The surface that this nanobody covered in its starting model was a patch of helices and adjoining loops, where exposed leucines and a tyrosine lay among charged and polar side chains. The target was an XRE family transcriptional regulator from Limosilactobacillus, possibly a single domain of it.

Target: MSELSYKERLKVQLMRNRELGLEPSSQKAIAEKFGLSRVYVGTVIENHQHGPKADEWRKKFAAYAGMEEG

Starting nanobody: QVQLQESGGGLVQAGGSLRLSCAASGNISGPRRDGWYRQAPGKEREFVASITSAGYTFYADSVKGRFTISRDNAKNTVYLQMNSLKPEDTAVYYCAVIEPPLRYFLLEYIYWGQGTQVTVSS

Co-folded model of the target and the binder:
């Protein structure tokens, strides 16, 4: 249970935001915030993008969603 | 246990400004989100603004450009600066602190203040 992947934790946080009436509540909202394509955001979240840039994006997505990393 | 106290409400003429404050006391561990909600008579409580631990801000469409949320972590206080107030902004304003769950499968807990009345006269 405490070993959910980044993608699973982020998806749970987006769902919780929706339940609370908060933003962001979707990956689309994340893409719009950072000026990225929805496809790219999806591949970063799914860990199909690697390297320092993708690692930094994952941190930014988590912070924007209100998710604690760690 | 977290306790929240709102202040700064009152009666103001349309076009005026108010600054709401929400002082938090008690233990909140980890990153949190702070927010403001409001409830007008006969309506459901609605979202106004929120700020994440990283400083990202969010606003309801009805208040964008007029309201600004901010937080002073040293004073454990969240503010809502309300400019260009309209009669439609009349409501009880509630401060909220959303505590992160200890585990992802637990529900987030929301602490609510008692509310402060904002009345905007035409």
């Amino acid at each position: 249970m405490s070993e959910l992947s980044y993608k699973e934790r982020l998806k749970v946080q987006l769902m919780r935001n929706r339940e609370l009436g908060l933003e962001p509540s979707s990956q689309k909202a994340i893409a719009e915030k950072f000026g990225l394509s929805r496809v790219y955001v999806g591949t970063v979240i799914e860990n199909h993008q690697h390297g320092p840039k993708a690692d930094e994006w994952r941190k930014k997505f988590a912070a924007y969603a209100g998710m604690e990393e760690g | 246990q977290v306790q929240l106290q709102e202040s700064g409400g009152g009666l103001v003429q349309a076009g005026g400004s108010l600054r709401l404050s929400c002082a938090a006391s008690g233990n909140i561990s980890g990153p949190r989100r702070d927010g403001w909600y409001r409830q007008a008579p006969g309506k459901e409580r609605e979202f106004v603004a929120s700020i994440t631990s990283a400083g990202y801000t969010f606003y309801a469409d009805s208040v964008k450009g007029r309201f600004t949320i901010s937080r002073d972590n040293a004073k454990n206080t969240v503010y809502l600066q309300m400019n260009s107030l309209k009669p439609e902004d009349t409501a009880v304003y509630y401060c909220a602190v959303i505590e992160p769950p200890l585990r992802y499968f637990l529900l987030e807990y929301i602490y609510w203040g008692q509310g402060t009345q904002v009345t905007v006269s035409s």

All structures and binding outcomes here were computed, and none was measured. Residues are numbered sequentially along each chain, without an antibody numbering scheme.

At the outset, the binder's CDR2 residues Y56 and F58 both lay against target Y64, while CDR3 covered target R16, L20 and L22. Binder R33, in CDR1, and the framework residues Y37 and F47 met the target loop running from L20 to E23. Each candidate was made from the working design, the best one so far, and compared with it.

The first candidate combined Y56H, F58Y and I110E, and predicted affinity fell. Binder Y56 had packed against target K33, A63 and Y64, F58 against E23, P24 and Y64, and I110 against L20. All became more polar, and the complex could no longer be modelled with confidence. No single mutation could be blamed.

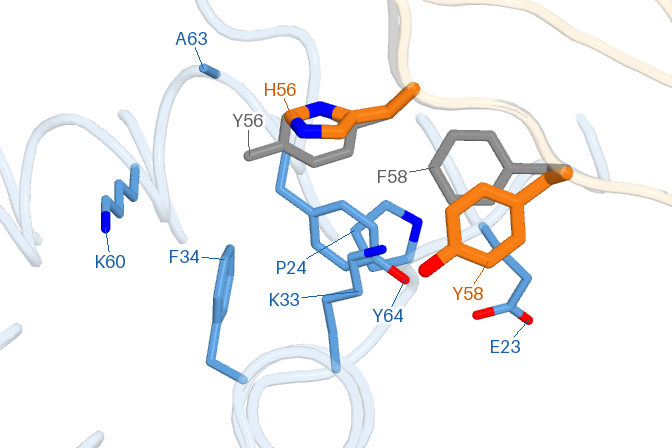
F58Y and Y56H laid onto the earlier pose near target E23, P24, K33 and Y64, with old side chains gray, new ones orange and target residues blue. Only one of the repeated predictions is pictured each time, with dashes for its possible hydrogen bonds; the text follows the consensus of the predictions, so the two can differ.

With Y56G alone, predicted affinity also fell. Glycine removed the whole side chain that had rested on target K33, A63 and Y64, and the binder's placement became uncertain. Lost packing was a likely cause, though a more flexible CDR2 could have contributed.

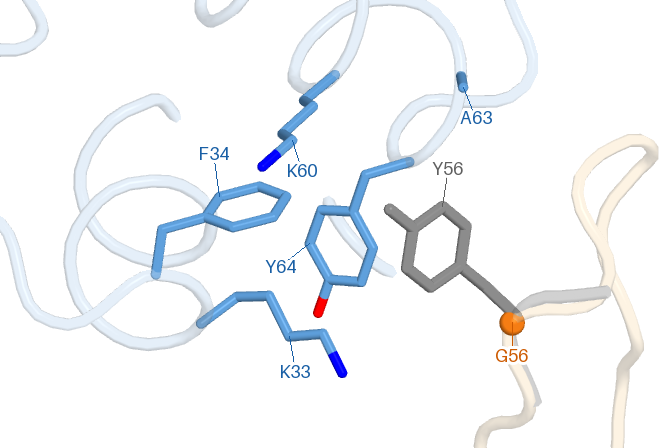
Y56G laid onto the earlier pose beside target K33, A63 and Y64.

E108Y, in CDR3, raised predicted affinity. The glutamate had hydrogen-bonded to target Q13 and packed against R16 and L20; the tyrosine kept only R16, whose long side chain can suit an aromatic ring. Elsewhere, binder R103 gained a salt bridge to target E3 but approached the like-charged R9, and binder Y104 lost its contacts with L4 and R16. These mixed changes did not clearly explain the gain. This candidate became the working design.

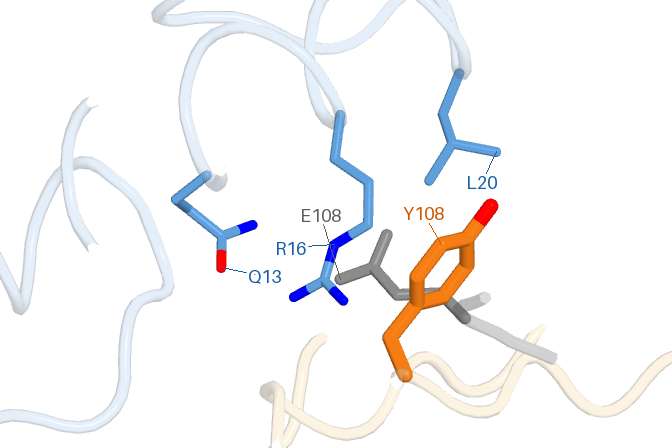
E108Y with target Q13, R16 and L20.

R33W sent predicted affinity sharply down. The CDR1 arginine had packed on target L22 and hydrogen-bonded to the backbone of E23. A rigid, bulky tryptophan probably could not reproduce that reach, and no reliable pose emerged.

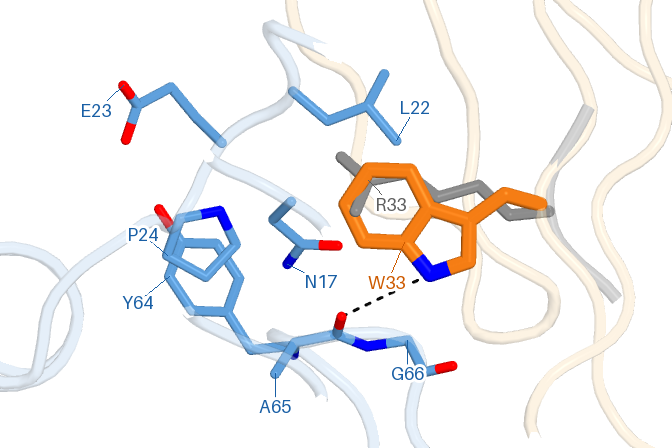
R33W near target N17, L22, E23 and P24.

Pairing Y56L with I98M caused a large fall in predicted affinity. Leucine replaced the ring beside target Y64, and flexible methionine replaced the CDR3 isoleucine on target L20. Both were hydrophobic, yet the binding mode was unresolved, suggesting that shape mattered at one or both sites.

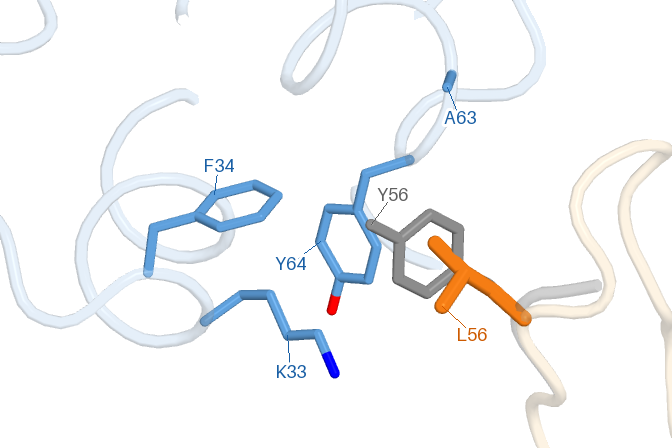
Y56L laid onto the earlier pose by target K33, F34, A63 and Y64.

Predicted affinity dropped steeply for Y56T with L106I. Threonine was probably too short to span the tyrosine's patch, while isoleucine moved the branch point of a CDR3 side chain that had touched target L4 and V12. The uncertain model could not separate the two effects.

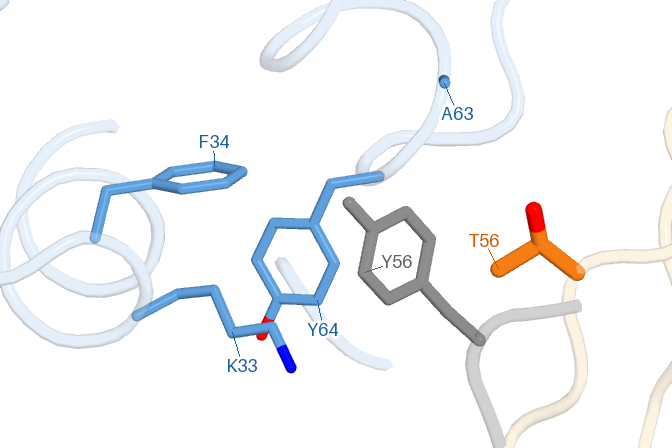
Y56T beside target K33, F34, A63 and Y64.

F58Y, now on its own, lowered predicted affinity. It added only a hydroxyl to the ring that packed against target E23, P24 and Y64, but confidence in the pose was lost. The site may have lacked room or a hydrogen-bond partner for that group.

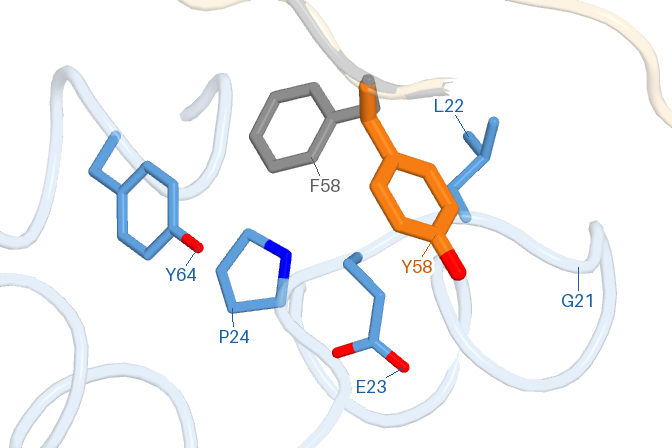
F58Y near target E23, P24 and Y64.

The next candidate carried A54L and Y104F, and its predicted affinity fell a long way. In CDR2, A54 had only grazed target A63, while Y104 in CDR3 had packed on target E3. Leucine may have crowded its site, or the lost hydroxyl may have mattered; without a dependable pose, neither could be confirmed.

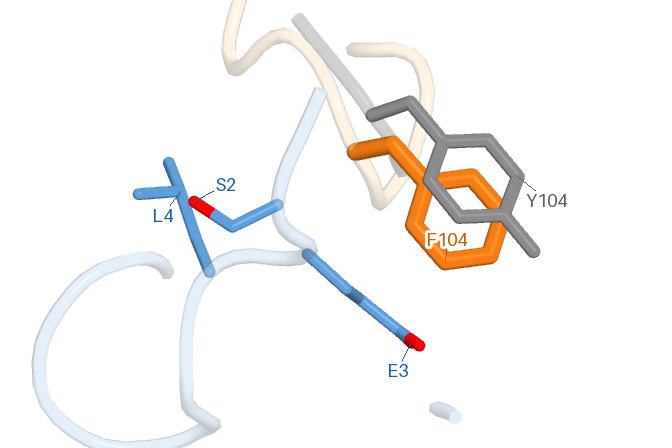
Y104F laid onto the earlier pose next to target S2, E3 and L4.

Y56L returned alongside L106G, with a steep fall in predicted affinity. The candidate gave up both the ring on target Y64 and the side chain on target L4 and V12, and it found no convincing placement. Glycine may also have loosened CDR3.

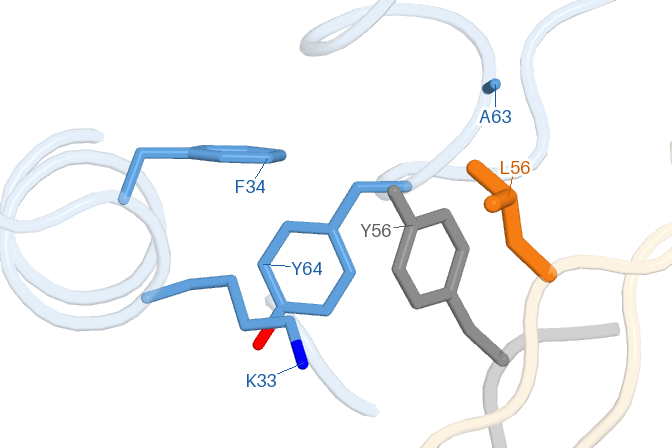
Y56L with target K33, F34, A63 and Y64.

Together, F58V, R103D and F105Y cut predicted affinity heavily. Valine shrank the side chain on target P24 and Y64, and aspartate put a negative charge where arginine had paired with target E3. Binder F105 had made no consistent contact. The first two changes offered plausible reasons, but the new pose was too uncertain to tell.

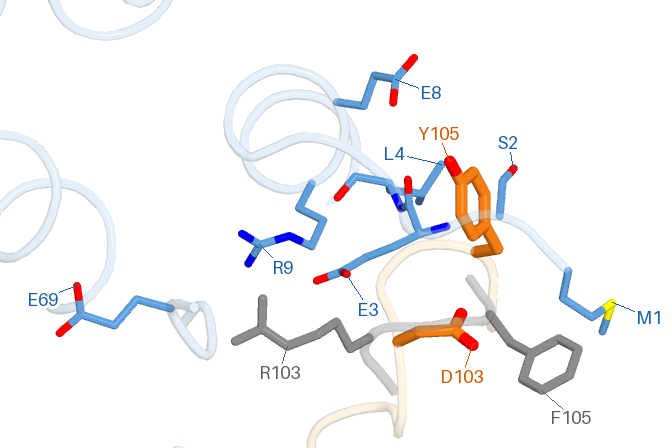
R103D and F105Y laid onto the earlier pose near target E3, L4 and R9.

A large fall in predicted affinity followed A54G, Y56E and I110K. Binder A54 and I110 had only brushed target A63 and L20, so suspicion rested mainly on the glutamate replacing Y56. Although target K33 was nearby, any attraction to it was not enough to preserve a well-defined complex.

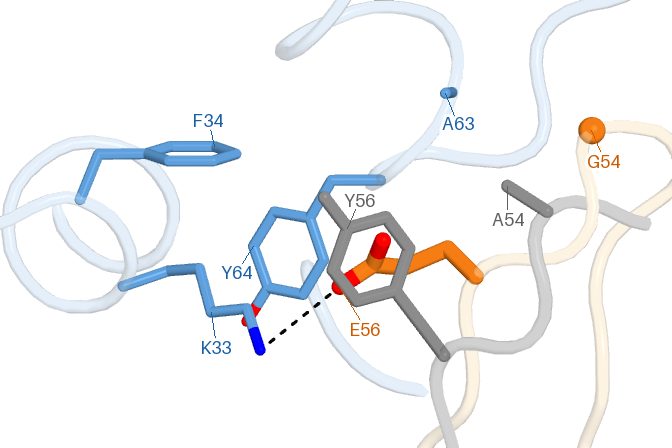
Y56E and A54G near target K33, A63 and Y64.

Under F58K, predicted affinity fell sharply. Lysine might in principle have paired with target E23, but it gave up the flat, nonpolar face that had met P24 and Y64, and the model lost its definite pose. As with F58Y, a more polar side chain seemed a poor fit.

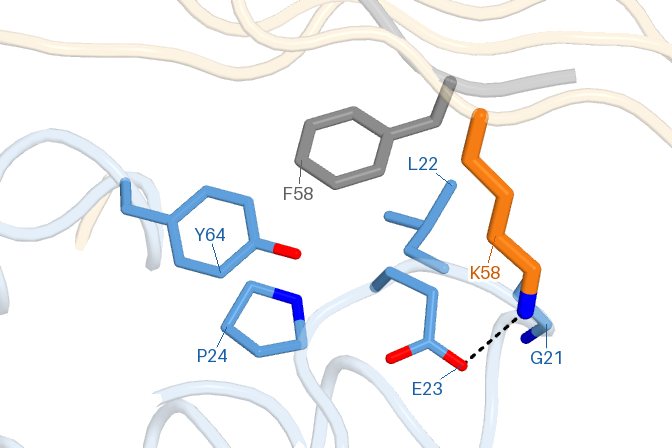
F58K beside target E23, P24 and Y64.

S50K with Y56R also brought predicted affinity far down. The small CDR2 serine had made only marginal contact with target L22, and the tyrosine had leaned on target K33. Crowding by lysine or repulsion between arginine and K33 could explain why the binder was no longer reliably placed.

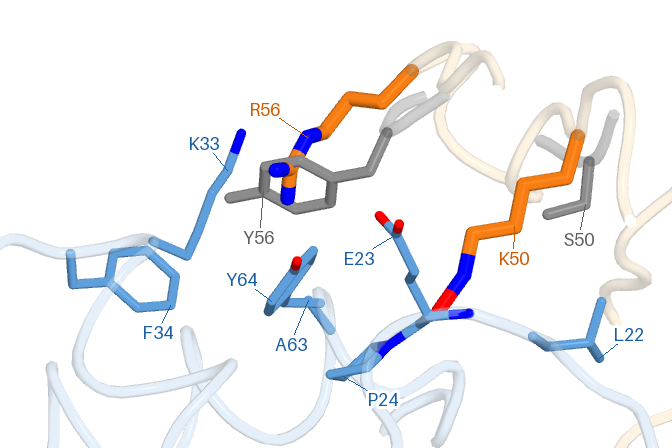
Y56R and S50K near target L22, E23, K33 and Y64.

For Y56M alone, the fall in predicted affinity was large. Methionine offered a sizeable hydrophobic side chain in place of the ring on target K33, A63 and Y64, yet gave no trustworthy pose. Together with Y56G, this suggested that the site needed the tyrosine's shape or hydroxyl, beyond simple hydrophobic bulk.

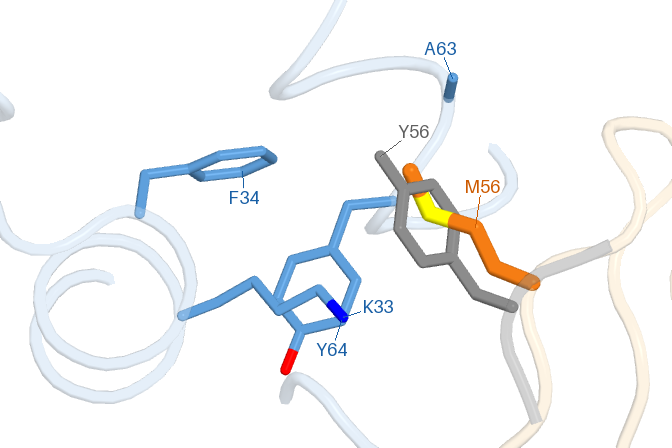
Y56M with target K33, F34, A63 and Y64.

Combining Y56M, F58L and Y108P lowered predicted affinity greatly. The candidate removed both rings from target Y64 and the ring from target R16, and its pose was indeterminate. Since Y56M had been costly by itself, little could be learned about the other two mutations.

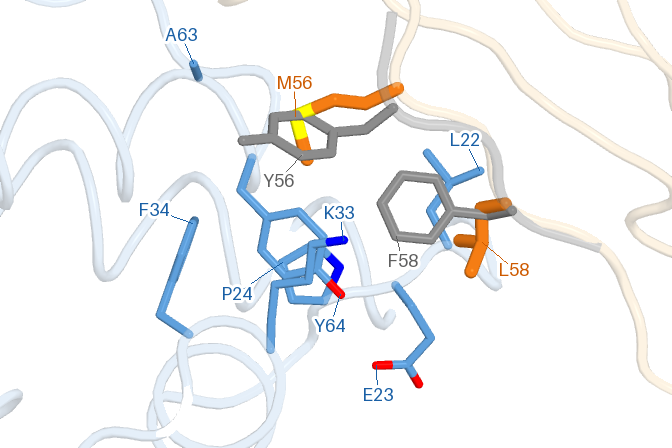
Y56M and F58L laid onto the earlier pose near target P24, K33, A63 and Y64.

With I98F and P100I, both in CDR3, predicted affinity rose sharply. Isoleucine 98 had packed on target L20, and phenylalanine covered L22 as well. Position 100 exchanged proline's contact with target E68 for packing on R16 and M67. Binder P31 also reached M67 and binder F105 settled on R9 and V12, while R103 lost both its salt bridge to E3 and its closeness to R9. Broader nonpolar packing probably drove the gain, though neither mutation was tested alone. Both joined E108Y in the working design.

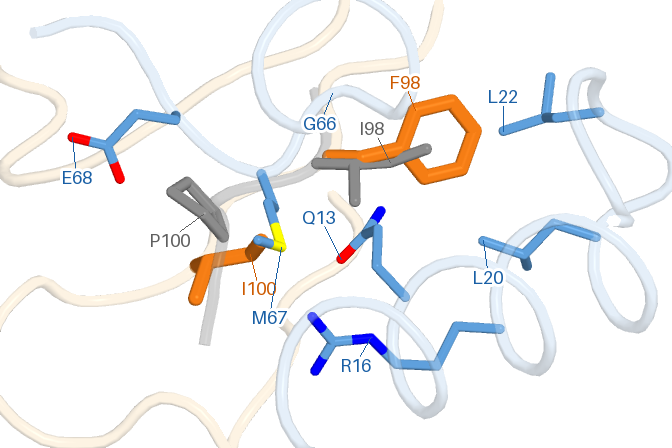
P100I and I98F among target R16, L20, L22, M67 and E68.

P31N, Y104N and I110V together produced a large rise in predicted affinity. In CDR1, N31 packed on target M67 and E68 as proline had. Position 104 had no consistent contact before or after, and position 110 still only skimmed target L20. Binder Y108 gained a hydrogen bond to target Q13, perhaps through a small shift of the loop, but the contacts at the mutated sites did not explain the result. All three mutations were kept.

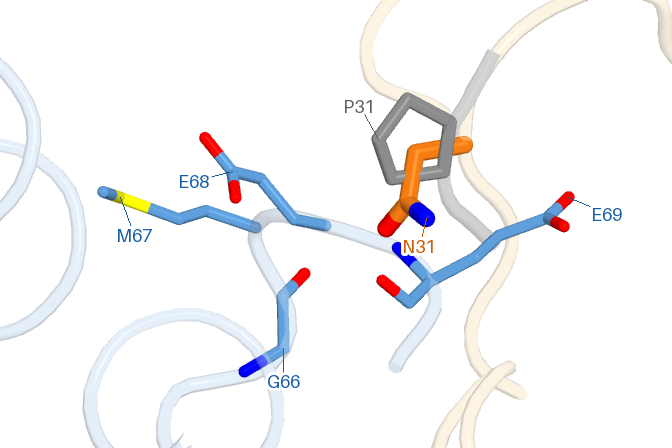
P31N beside target G66, M67, E68 and E69.

That candidate was the best overall. It carried P31N, I98F, P100I, Y104N, E108Y and I110V, had a confidently modelled interface, and stood far above the starting nanobody in predicted affinity.

Final nanobody: QVQLQESGGGLVQAGGSLRLSCAASGNISGNRRDGWYRQAPGKEREFVASITSAGYTFYADSVKGRFTISRDNAKNTVYLQMNSLKPEDTAVYYCAVFEIPLRNFLLYYVYWGQGTQVTVSS

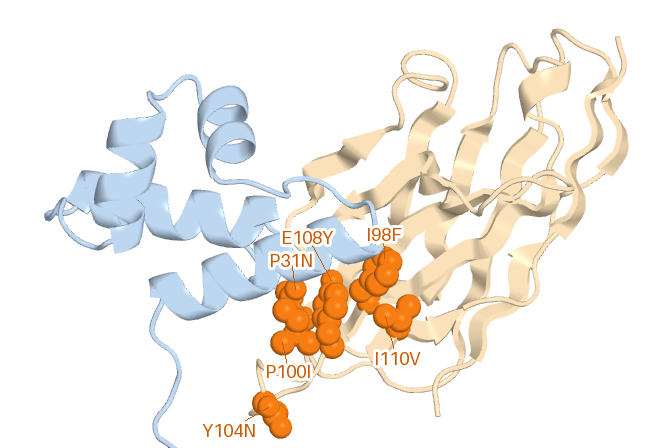
The final complex, with the target pale blue, the binder pale orange and side chains that differ from the start as orange spheres.

For this target, the predictions favored two aromatic rings in CDR2: tyrosine at binder position 56 against target K33, A63 and Y64, and phenylalanine at 58 against E23, P24 and Y64. They also favored arginine at binder position 33, lying on target L22 and bonding to the backbone of E23. Binder Y37 and F47 met the same loop, though neither was varied.

In CDR3, the models favored hydrophobic and aromatic coverage, with F98 on target L20 and L22, I100 on M67, F105 on R9, V12, R16 and M67, L106 on L4, and Y108 on R16 and L20 with a hydrogen bond to Q13. Only Y108 was shown to help on its own. Asparagine at binder positions 31 and 104 and valine at 110 were favored as a group.

The predictions argued against tryptophan at 33, against even an added hydroxyl at 58, and against trading either CDR2 ring for a small, aliphatic or charged side chain. Every candidate that altered binder position 56 or 58 lost predicted affinity, even when an opposite charge lay nearby on the target.